# Mutating a minibinder against Arabidopsis glutaredoxin-C1

Target, glutaredoxin-C1 from Arabidopsis thaliana: MGSMFSGNRMSKEEMEVVVNKAKEIVSAYPVVVFSKTYCGYCQRVKQLLTQLGATFKVLELDEMSDGGEIQSALSEWTGQTTVPNVFIKGNHIGGCDRVMETNKQGKLVPLLTEAGAIADNSSQL

Starting binder, 67 residues: PLSDEELGRAMLEFFARALREVAGDDEALEDALEQIGVFLTYAAKVKDPARRQRMFEDFKRQWEARR

The predicted pose of the binder on its target:
Amino acid sequence: MGSMFSGNRMSKEEMEVVVNKAKEIVSAYPVVVFSKTYCGYCQRVKQLLTQLGATFKVLELDEMSDGGEIQSALSEWTGQTTVPNVFIKGNHIGGCDRVMETNKQGKLVPLLTEAGAIADNSSQL
Amino acid sequence: PLSDEELGRAMLEFFARALREVAGDDEALEDALEQIGVFLTYAAKVKDPARRQRMFEDFKRQWEARR
């Protein structure tokens, strides 16, 4: 019998609940960045998204009472243990290096636009 | 929780070790210095010693996970 708030590892059932919470969060917004306030790589990702004019949701896990559980659930779900942990249109993109590489390849702005995070200027004609 | 002196010493020891691990790689060293600098900027804003210590413990975990 584990408990999310006792410091024990989550049970399988508790983990499933938190994984489902994480999935609901990433589904609710075009872009989700799981972050920590003191993390320099998180800063880089947020700065890039801001420079691109994207709308994005940030969850600062170090300021949330269940931030540790959410981070564990993200690890279980995606295999990524670190922040930043970035999702676009509900799809796992990855951490700082993956976001920067996606941008360098010219693929990030199209993904953000398709997700509705950046205005699609093609409709203004 | 650690006293302010004990926490400061623990931070110094960890940062010195982390920087030594990457000292032969200029790009990794620049990244490490940036990460430590951002951490210290935010830690300086936190008045609660227990919260500062939890931030440091988490910084260490994230550092080790990226190696």

The site on the target comprises helical residues Gly40, Tyr41, Gln43, Arg44 and Gln71, and loop residues Lys36, Thr37, Tyr38, Thr81, Thr82 and Val83. The binder faces it with helices 2 and 3. All structures and binding changes here are computed predictions, not observations. Each round mutates the best binder so far, called the parent sequence.

## Round 1: p.Gln35Met

Binder Gln35, in helix 2, rests against target Gly40 and Tyr41 and hydrogen-bonds to their backbone. With methionine there, predicted affinity increases, and the mutation is kept. Met35 touches the same residues without the hydrogen bonds, suggesting that a flexible nonpolar chain suits this surface better than an amide.

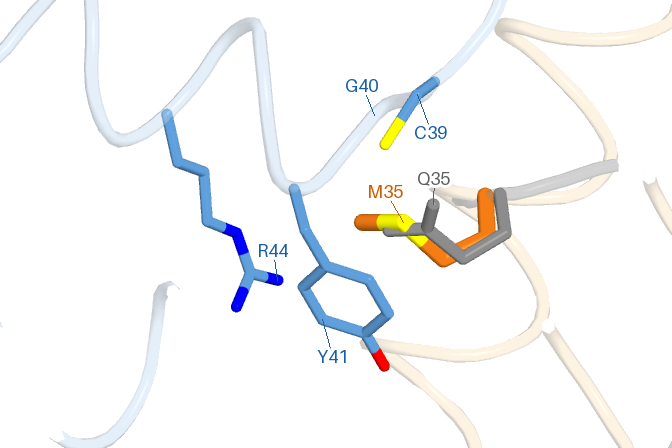
The p.Gln35Met mutation beside target Gly40 and Tyr41, with the old side chain gray, the new one orange and target residues blue. Throughout, dashed lines are the polar contacts of just the one model drawn; some don't hold up in repeat predictions, and the text doesn't count them.

## Round 2: p.Met35Phe + p.Tyr42Glu + p.Met55His

Binder Met35 covers target Gly40 and Tyr41. Binder Tyr42 (helix 2) meets target Thr37 and Tyr38, and binder Met55 (helix 3) also meets Tyr38. The calculation strongly disfavors the combination and cannot place the binder reliably. Crowding at 35 or added polarity around target Tyr38 could be responsible.

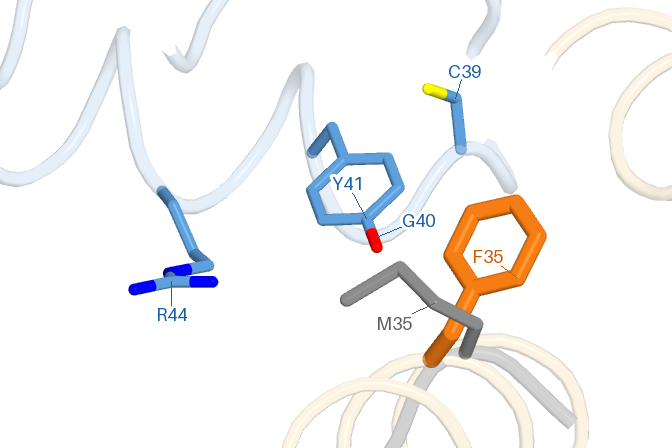
The p.Met35Phe mutation near target Gly40, Tyr41 and Arg44.

## Round 3: p.Val38Ile + p.Gln62Glu

Binder Val38, in helix 2, touches target Tyr38, Gly40 and Gln43. Binder Gln62, in helix 3, touches target Thr82 and hydrogen-bonds to the Val83 backbone. The pair yields a predicted gain and joins the parent sequence.

Ile38 retains the Gly40 and Gln43 contacts, while binder Phe59 now reaches target Tyr38. Glu62 keeps the backbone bond, adding a salt bridge to target Lys36 and a hydrogen bond to target Gln71. Charge pairing plausibly helps, though neither mutation is tested alone.

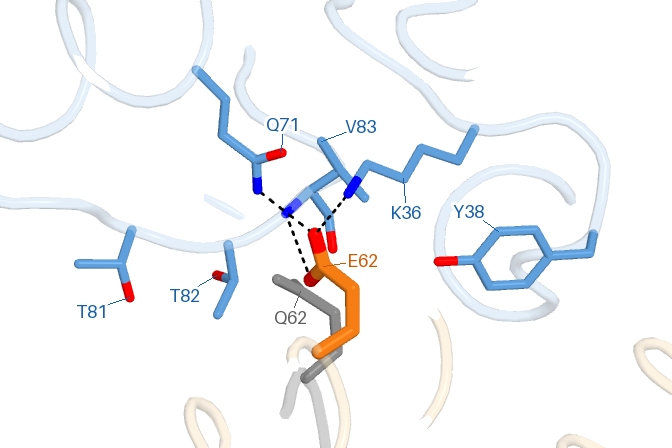
The p.Gln62Glu mutation among target Lys36, Gln71, Thr82 and Val83.

## Round 4: p.Asp31Asn + p.Glu34Asn + p.Phe39Tyr

In helix 2, binder Asp31 and Glu34 form salt bridges with target Arg44, and binder Phe39 lies against target Tyr38. Predicted affinity decreases sharply, and no dependable complex emerges. Neutral amides cannot balance the arginine's charge, but the hydroxyl added at 39 may also interfere.

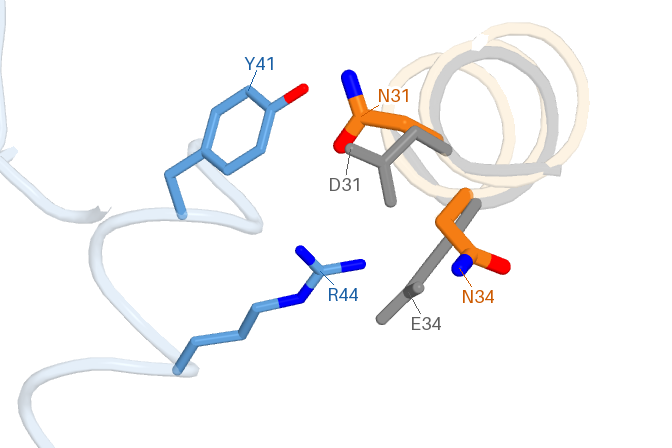
The p.Asp31Asn + p.Glu34Asn mutations near target Tyr41 and Arg44, overlaid on the parent's pose.

## Round 5: p.Asp58Glu + p.Ala65Ser

In helix 3, binder Asp58 nestles against target Lys36 and Tyr38, with a salt bridge to the former and a hydrogen bond to the latter. Binder Ala65 grazes target Thr81 and Thr82. The result is a large predicted loss.

Glu58 keeps both polar links, Ser65 skims Thr82, and binder Arg66 gains bonds to target Tyr41 and Asp97. However, binder Phe39 and Phe59 leave target Tyr38, and binder Glu62 loses its salt bridge. The longer acid may shift the whole interface.

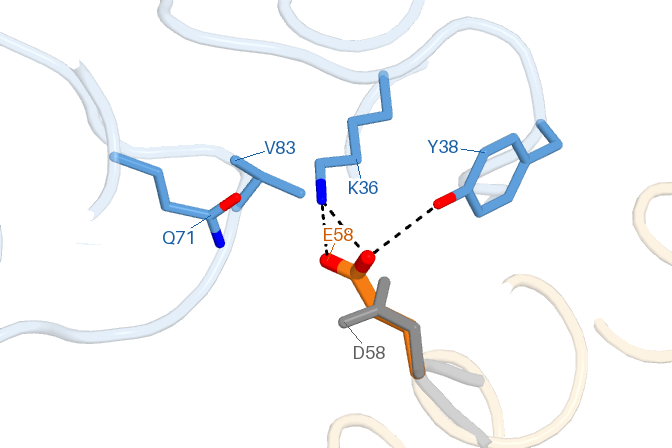
The p.Asp58Glu mutation near target Lys36 and Tyr38, with the old binder overlaid on the new pose.

## Round 6: p.Asp31Glu + p.Met35Lys + p.Asp58Trp

Binder Asp31 pairs with target Arg44, Met35 covers target Gly40 and Tyr41, and Asp58 bonds to target Lys36 and Tyr38. These mutations are predicted to impair binding severely, leaving the arrangement uncertain. Lysine may bring unwelcome positive charge near Arg44, and tryptophan cannot form a salt bridge.

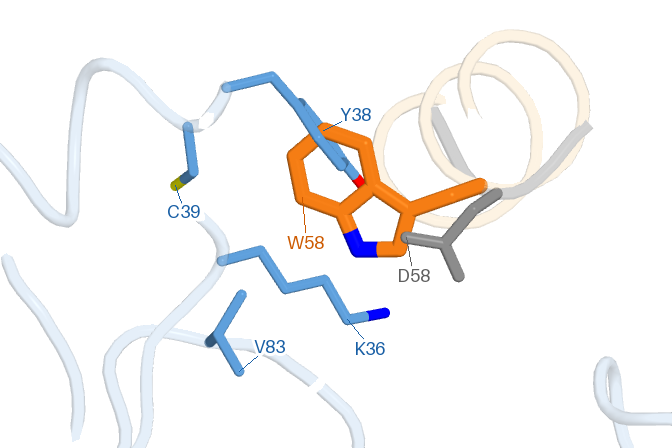
The p.Asp58Trp mutation near target Lys36 and Tyr38, overlaid on the parent's pose.

## Round 7: p.Met55Asp + p.Asp58Phe

Binder Met55 and Asp58 both adjoin target Tyr38, with Asp58 also bridging to target Lys36. Predicted affinity is much lower. Both replacements still touch Tyr38, and binder Arg51 gains a salt bridge to target Asp62, but Phe58 makes neither of aspartate's polar links. Acid and hydrophobe have probably each landed where the other fits better.

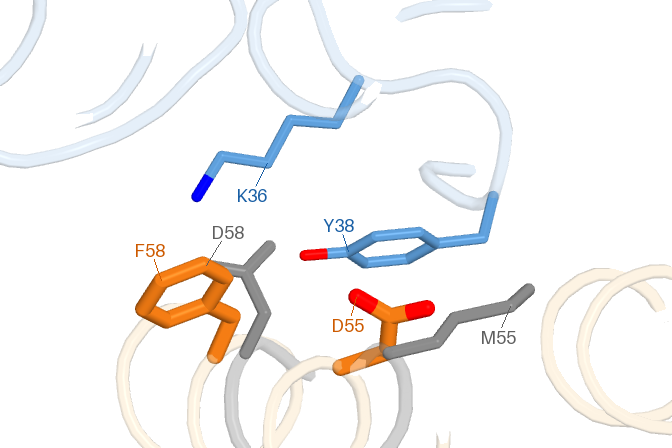
The p.Met55Asp + p.Asp58Phe mutations beside target Lys36 and Tyr38.

## Round 8: p.Tyr42Trp + p.Phe59Tyr

Binder Tyr42 leans on target Thr37 and Tyr38, and binder Phe59, in helix 3, on Tyr38. This pair is favored by the calculation and carried forward.

Both new rings preserve those contacts. Trp42 adds a hydrogen bond to the target Thr37 backbone, and binder Met35 now reaches target Arg44. An indole offers both a broad face and an NH donor, which may help, although Tyr59 could share the credit.

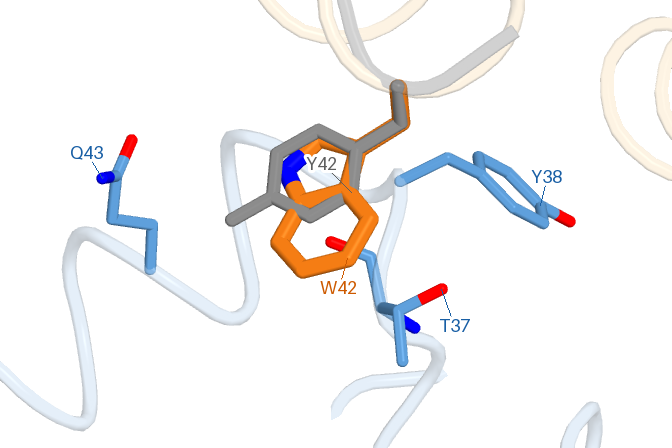
The p.Tyr42Trp mutation beside target Thr37, Tyr38 and Gln43.

## Round 9: p.Met55Phe + p.Tyr59Leu

Binder Met55 and Tyr59 both press against target Tyr38. A large predicted loss follows, with no trustworthy placement of the binder. Both replacements are hydrophobic, so shape may matter: a rigid ring arrives at 55 while one disappears from 59.

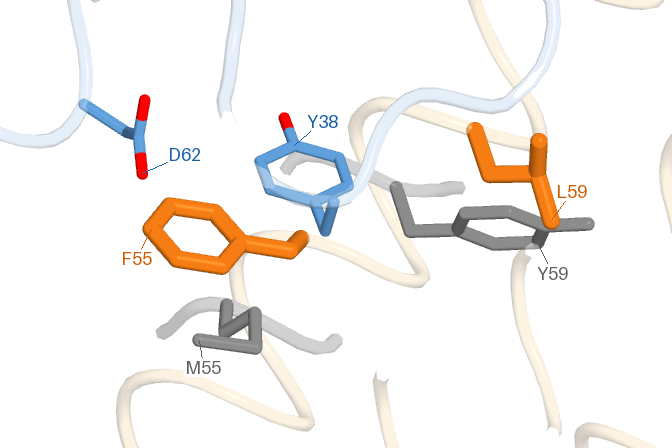
The p.Met55Phe + p.Tyr59Leu mutations near target Tyr38 and Asp62.

## Round 10: p.Tyr59Arg

Binder Tyr59 sets its ring against target Tyr38. Arginine alone is predicted to impair binding greatly. Arg59 makes no lasting contact with the target, suggesting that a mobile, charged chain cannot replace aromatic packing here.

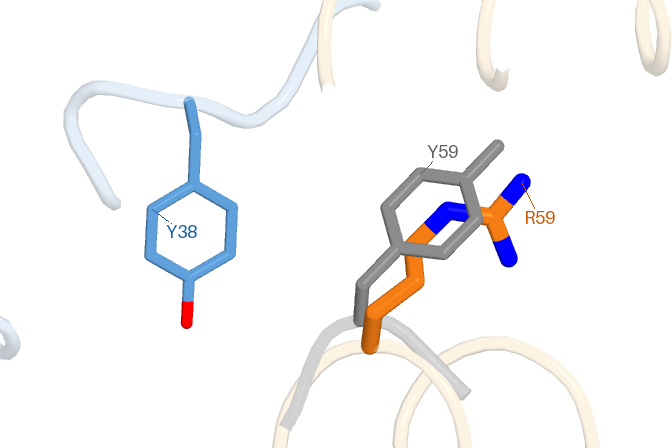
The p.Tyr59Arg mutation near target Tyr38.

## Round 11: p.Met35Phe + p.Glu62Val

Binder Met35 spans target Gly40, Tyr41 and Arg44, while binder Glu62 engages target Lys36, Gln71, Thr82 and the Val83 backbone. Predicted affinity decreases steeply, and the binding geometry is unresolved. Valine cannot supply glutamate's polar bonds, and phenylalanine may fit poorly.

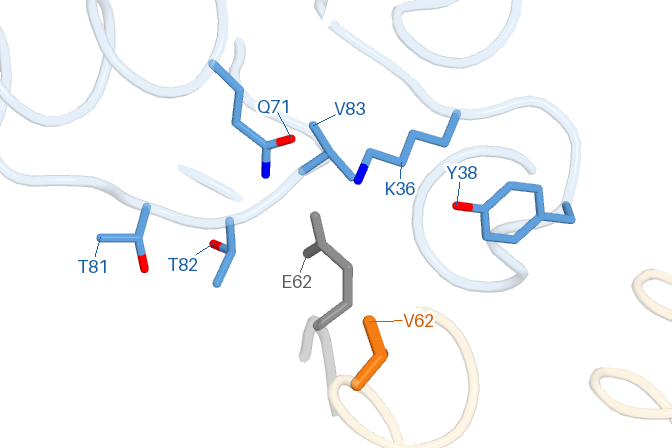
The p.Glu62Val mutation among target Lys36, Gln71, Thr82 and Val83.

## Round 12: p.Asp31Ser + p.Met55Tyr

Binder Asp31 bridges to target Arg44 and, in this parent's model, also touches and hydrogen-bonds to target Tyr41. Binder Met55 contacts target Tyr38. The pair is heavily disfavored by the calculation.

Ser31 hydrogen-bonds to Tyr41 and Arg44 but lacks the charge. Tyr55 touches target Tyr38 and Asp62, while binder Trp42 loses its backbone bond. Weaker electrostatics, extra bulk or both could explain the loss.

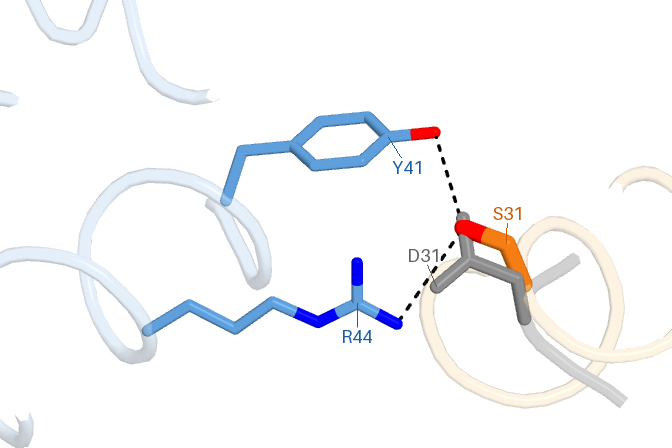
The p.Asp31Ser mutation beside target Tyr41 and Arg44.

## Round 13: p.Pro1Gln + p.Asp4Pro + p.Leu29Phe

Binder Pro1 (terminal loop), Asp4 (helix 1) and Leu29 (helix 2) have no persistent contact with the target. Predicted affinity is higher, and all three mutations enter the parent sequence. The new residues also stay off the interface, so contacts do not explain the gain.

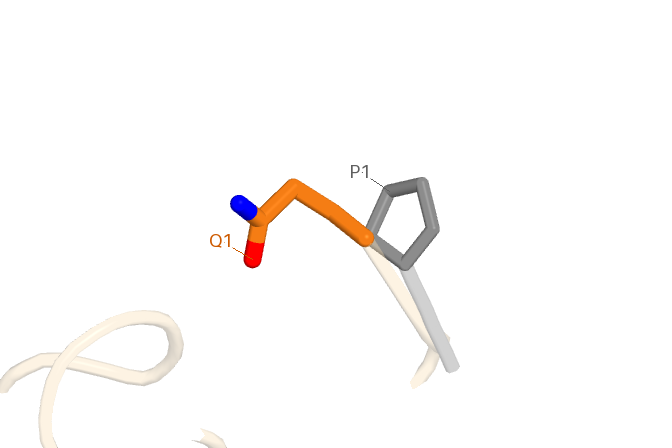
The p.Pro1Gln mutation, with no target residue close enough to draw.

## Round 14: p.Met35Phe + p.Glu62Tyr

Binder Met35 lies across target Gly40, Tyr41 and Arg44, and binder Glu62 bonds to target Lys36, Gln71 and the Val83 backbone. The calculation returns a large predicted loss and no reliable complex. Tyrosine can hydrogen-bond but is bulky and uncharged. Phe35 recurs in poorly ranked variants, though never alone, so its share remains unclear.

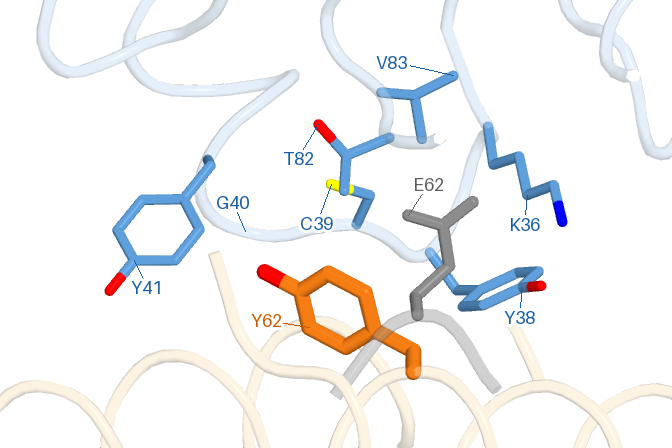
The p.Glu62Tyr mutation near target Lys36, Tyr38, Thr82 and Val83.

## Round 15: p.Ile38Ser + p.Glu62Asp

Binder Ile38 sits against target Gly40 and Gln43, and binder Glu62 reaches from target Lys36 to Gln71, Thr82 and Val83. Predicted affinity is far lower.

Ser38 hydrogen-bonds to target Gln43 and the Tyr38 backbone. Asp62 keeps the Lys36 salt bridge and bonds to target Tyr38, but misses Gln71, Thr82 and Val83. The new bonds apparently cannot make up for lost packing and reach.

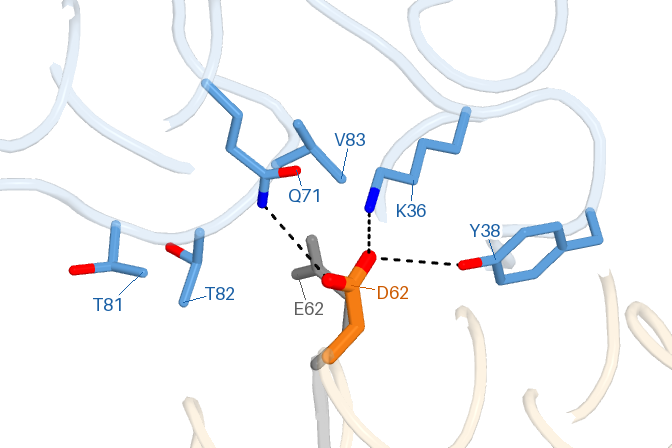
The p.Glu62Asp mutation among target Lys36, Tyr38, Gln71 and Val83.

## Round 16: p.Asp31Gly + p.Phe39Leu

Binder Asp31 pairs with target Arg44, and binder Phe39 abuts target Tyr38. The combination is predicted to impair binding substantially. Gly31 and Leu39 only brush those partners. Binder Tyr59 loses Tyr38 too, and binder Glu62 loses its bonds to target Lys36 and Gln71, suggesting that the smaller residues loosen the wider interface.

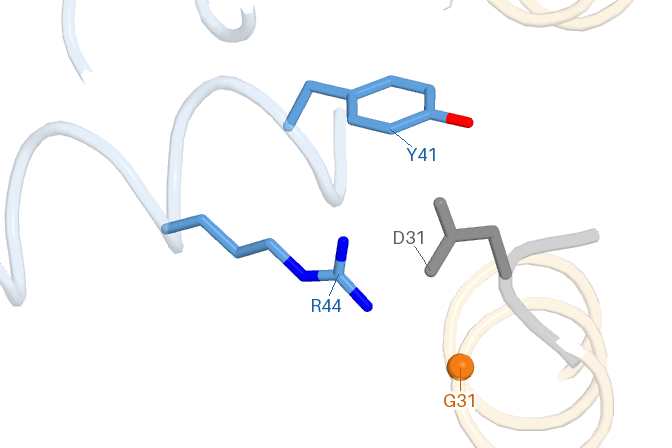
The p.Asp31Gly mutation near target Tyr41 and Arg44.

## Round 17: p.Met35Pro + p.Asp58Val

Binder Met35 covers target Gly40, Tyr41 and Arg44, while binder Asp58 bonds to target Lys36 and Tyr38. Predicted affinity decreases sharply, and the binder's position is undetermined. Proline may distort helix 2, and valine offers neither charge nor a hydrogen-bonding side chain.

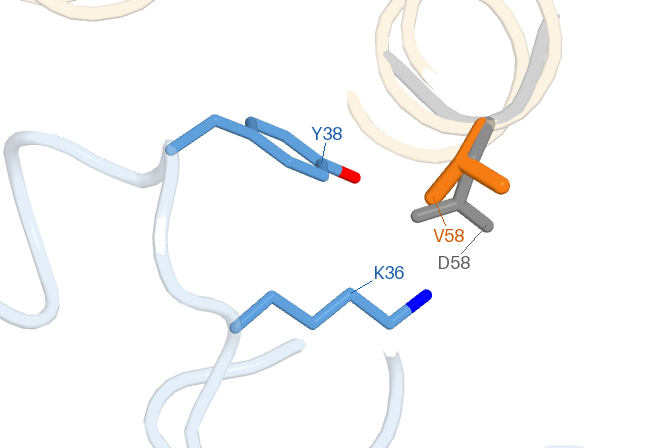
The p.Asp58Val mutation near target Lys36 and Tyr38, overlaid on the parent's pose.

## The resulting design

The best binder, from round 13: QLSPEELGRAMLEFFARALREVAGDDEAFEDALEMIGIFLTWAAKVKDPARRQRMFEDYKREWEARR

It carries p.Pro1Gln + p.Asp4Pro + p.Leu29Phe + p.Gln35Met + p.Val38Ile + p.Tyr42Trp + p.Phe59Tyr + p.Gln62Glu. Its predicted affinity is far higher than the starting binder's, and its interface is modelled with confidence.

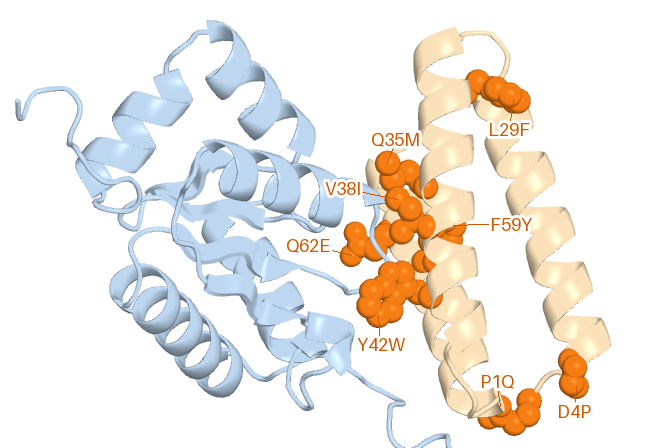
The final complex, with the target pale blue, the binder pale orange and side chains that differ from the start as orange spheres.

## What this target wants

The predictions favor nonpolar packing flanked by acids. Around target Tyr38, they favor aromatic binder residues Phe39, Trp42 and Tyr59 alongside flexible Met55, with Trp42 also bonding to the target Thr37 backbone. Over target Gly40 and its neighbors, they favor aliphatic Met35 and Ile38.

On one flank, binder Asp31 and Glu34 pair with target Arg44. On the other, a short acid at binder 58 and a longer one at 62 share target Lys36. Binder Glu62 and Arg66 also bond to the target Val83 backbone.

The calculations disfavor arginine at binder 59. They also disfavor variants that neutralize the acids, change their lengths, shrink 38 or 39, replace Met55, or put a ring or charge at 35. Those warnings come from combined mutations, so they are less certain for any single position.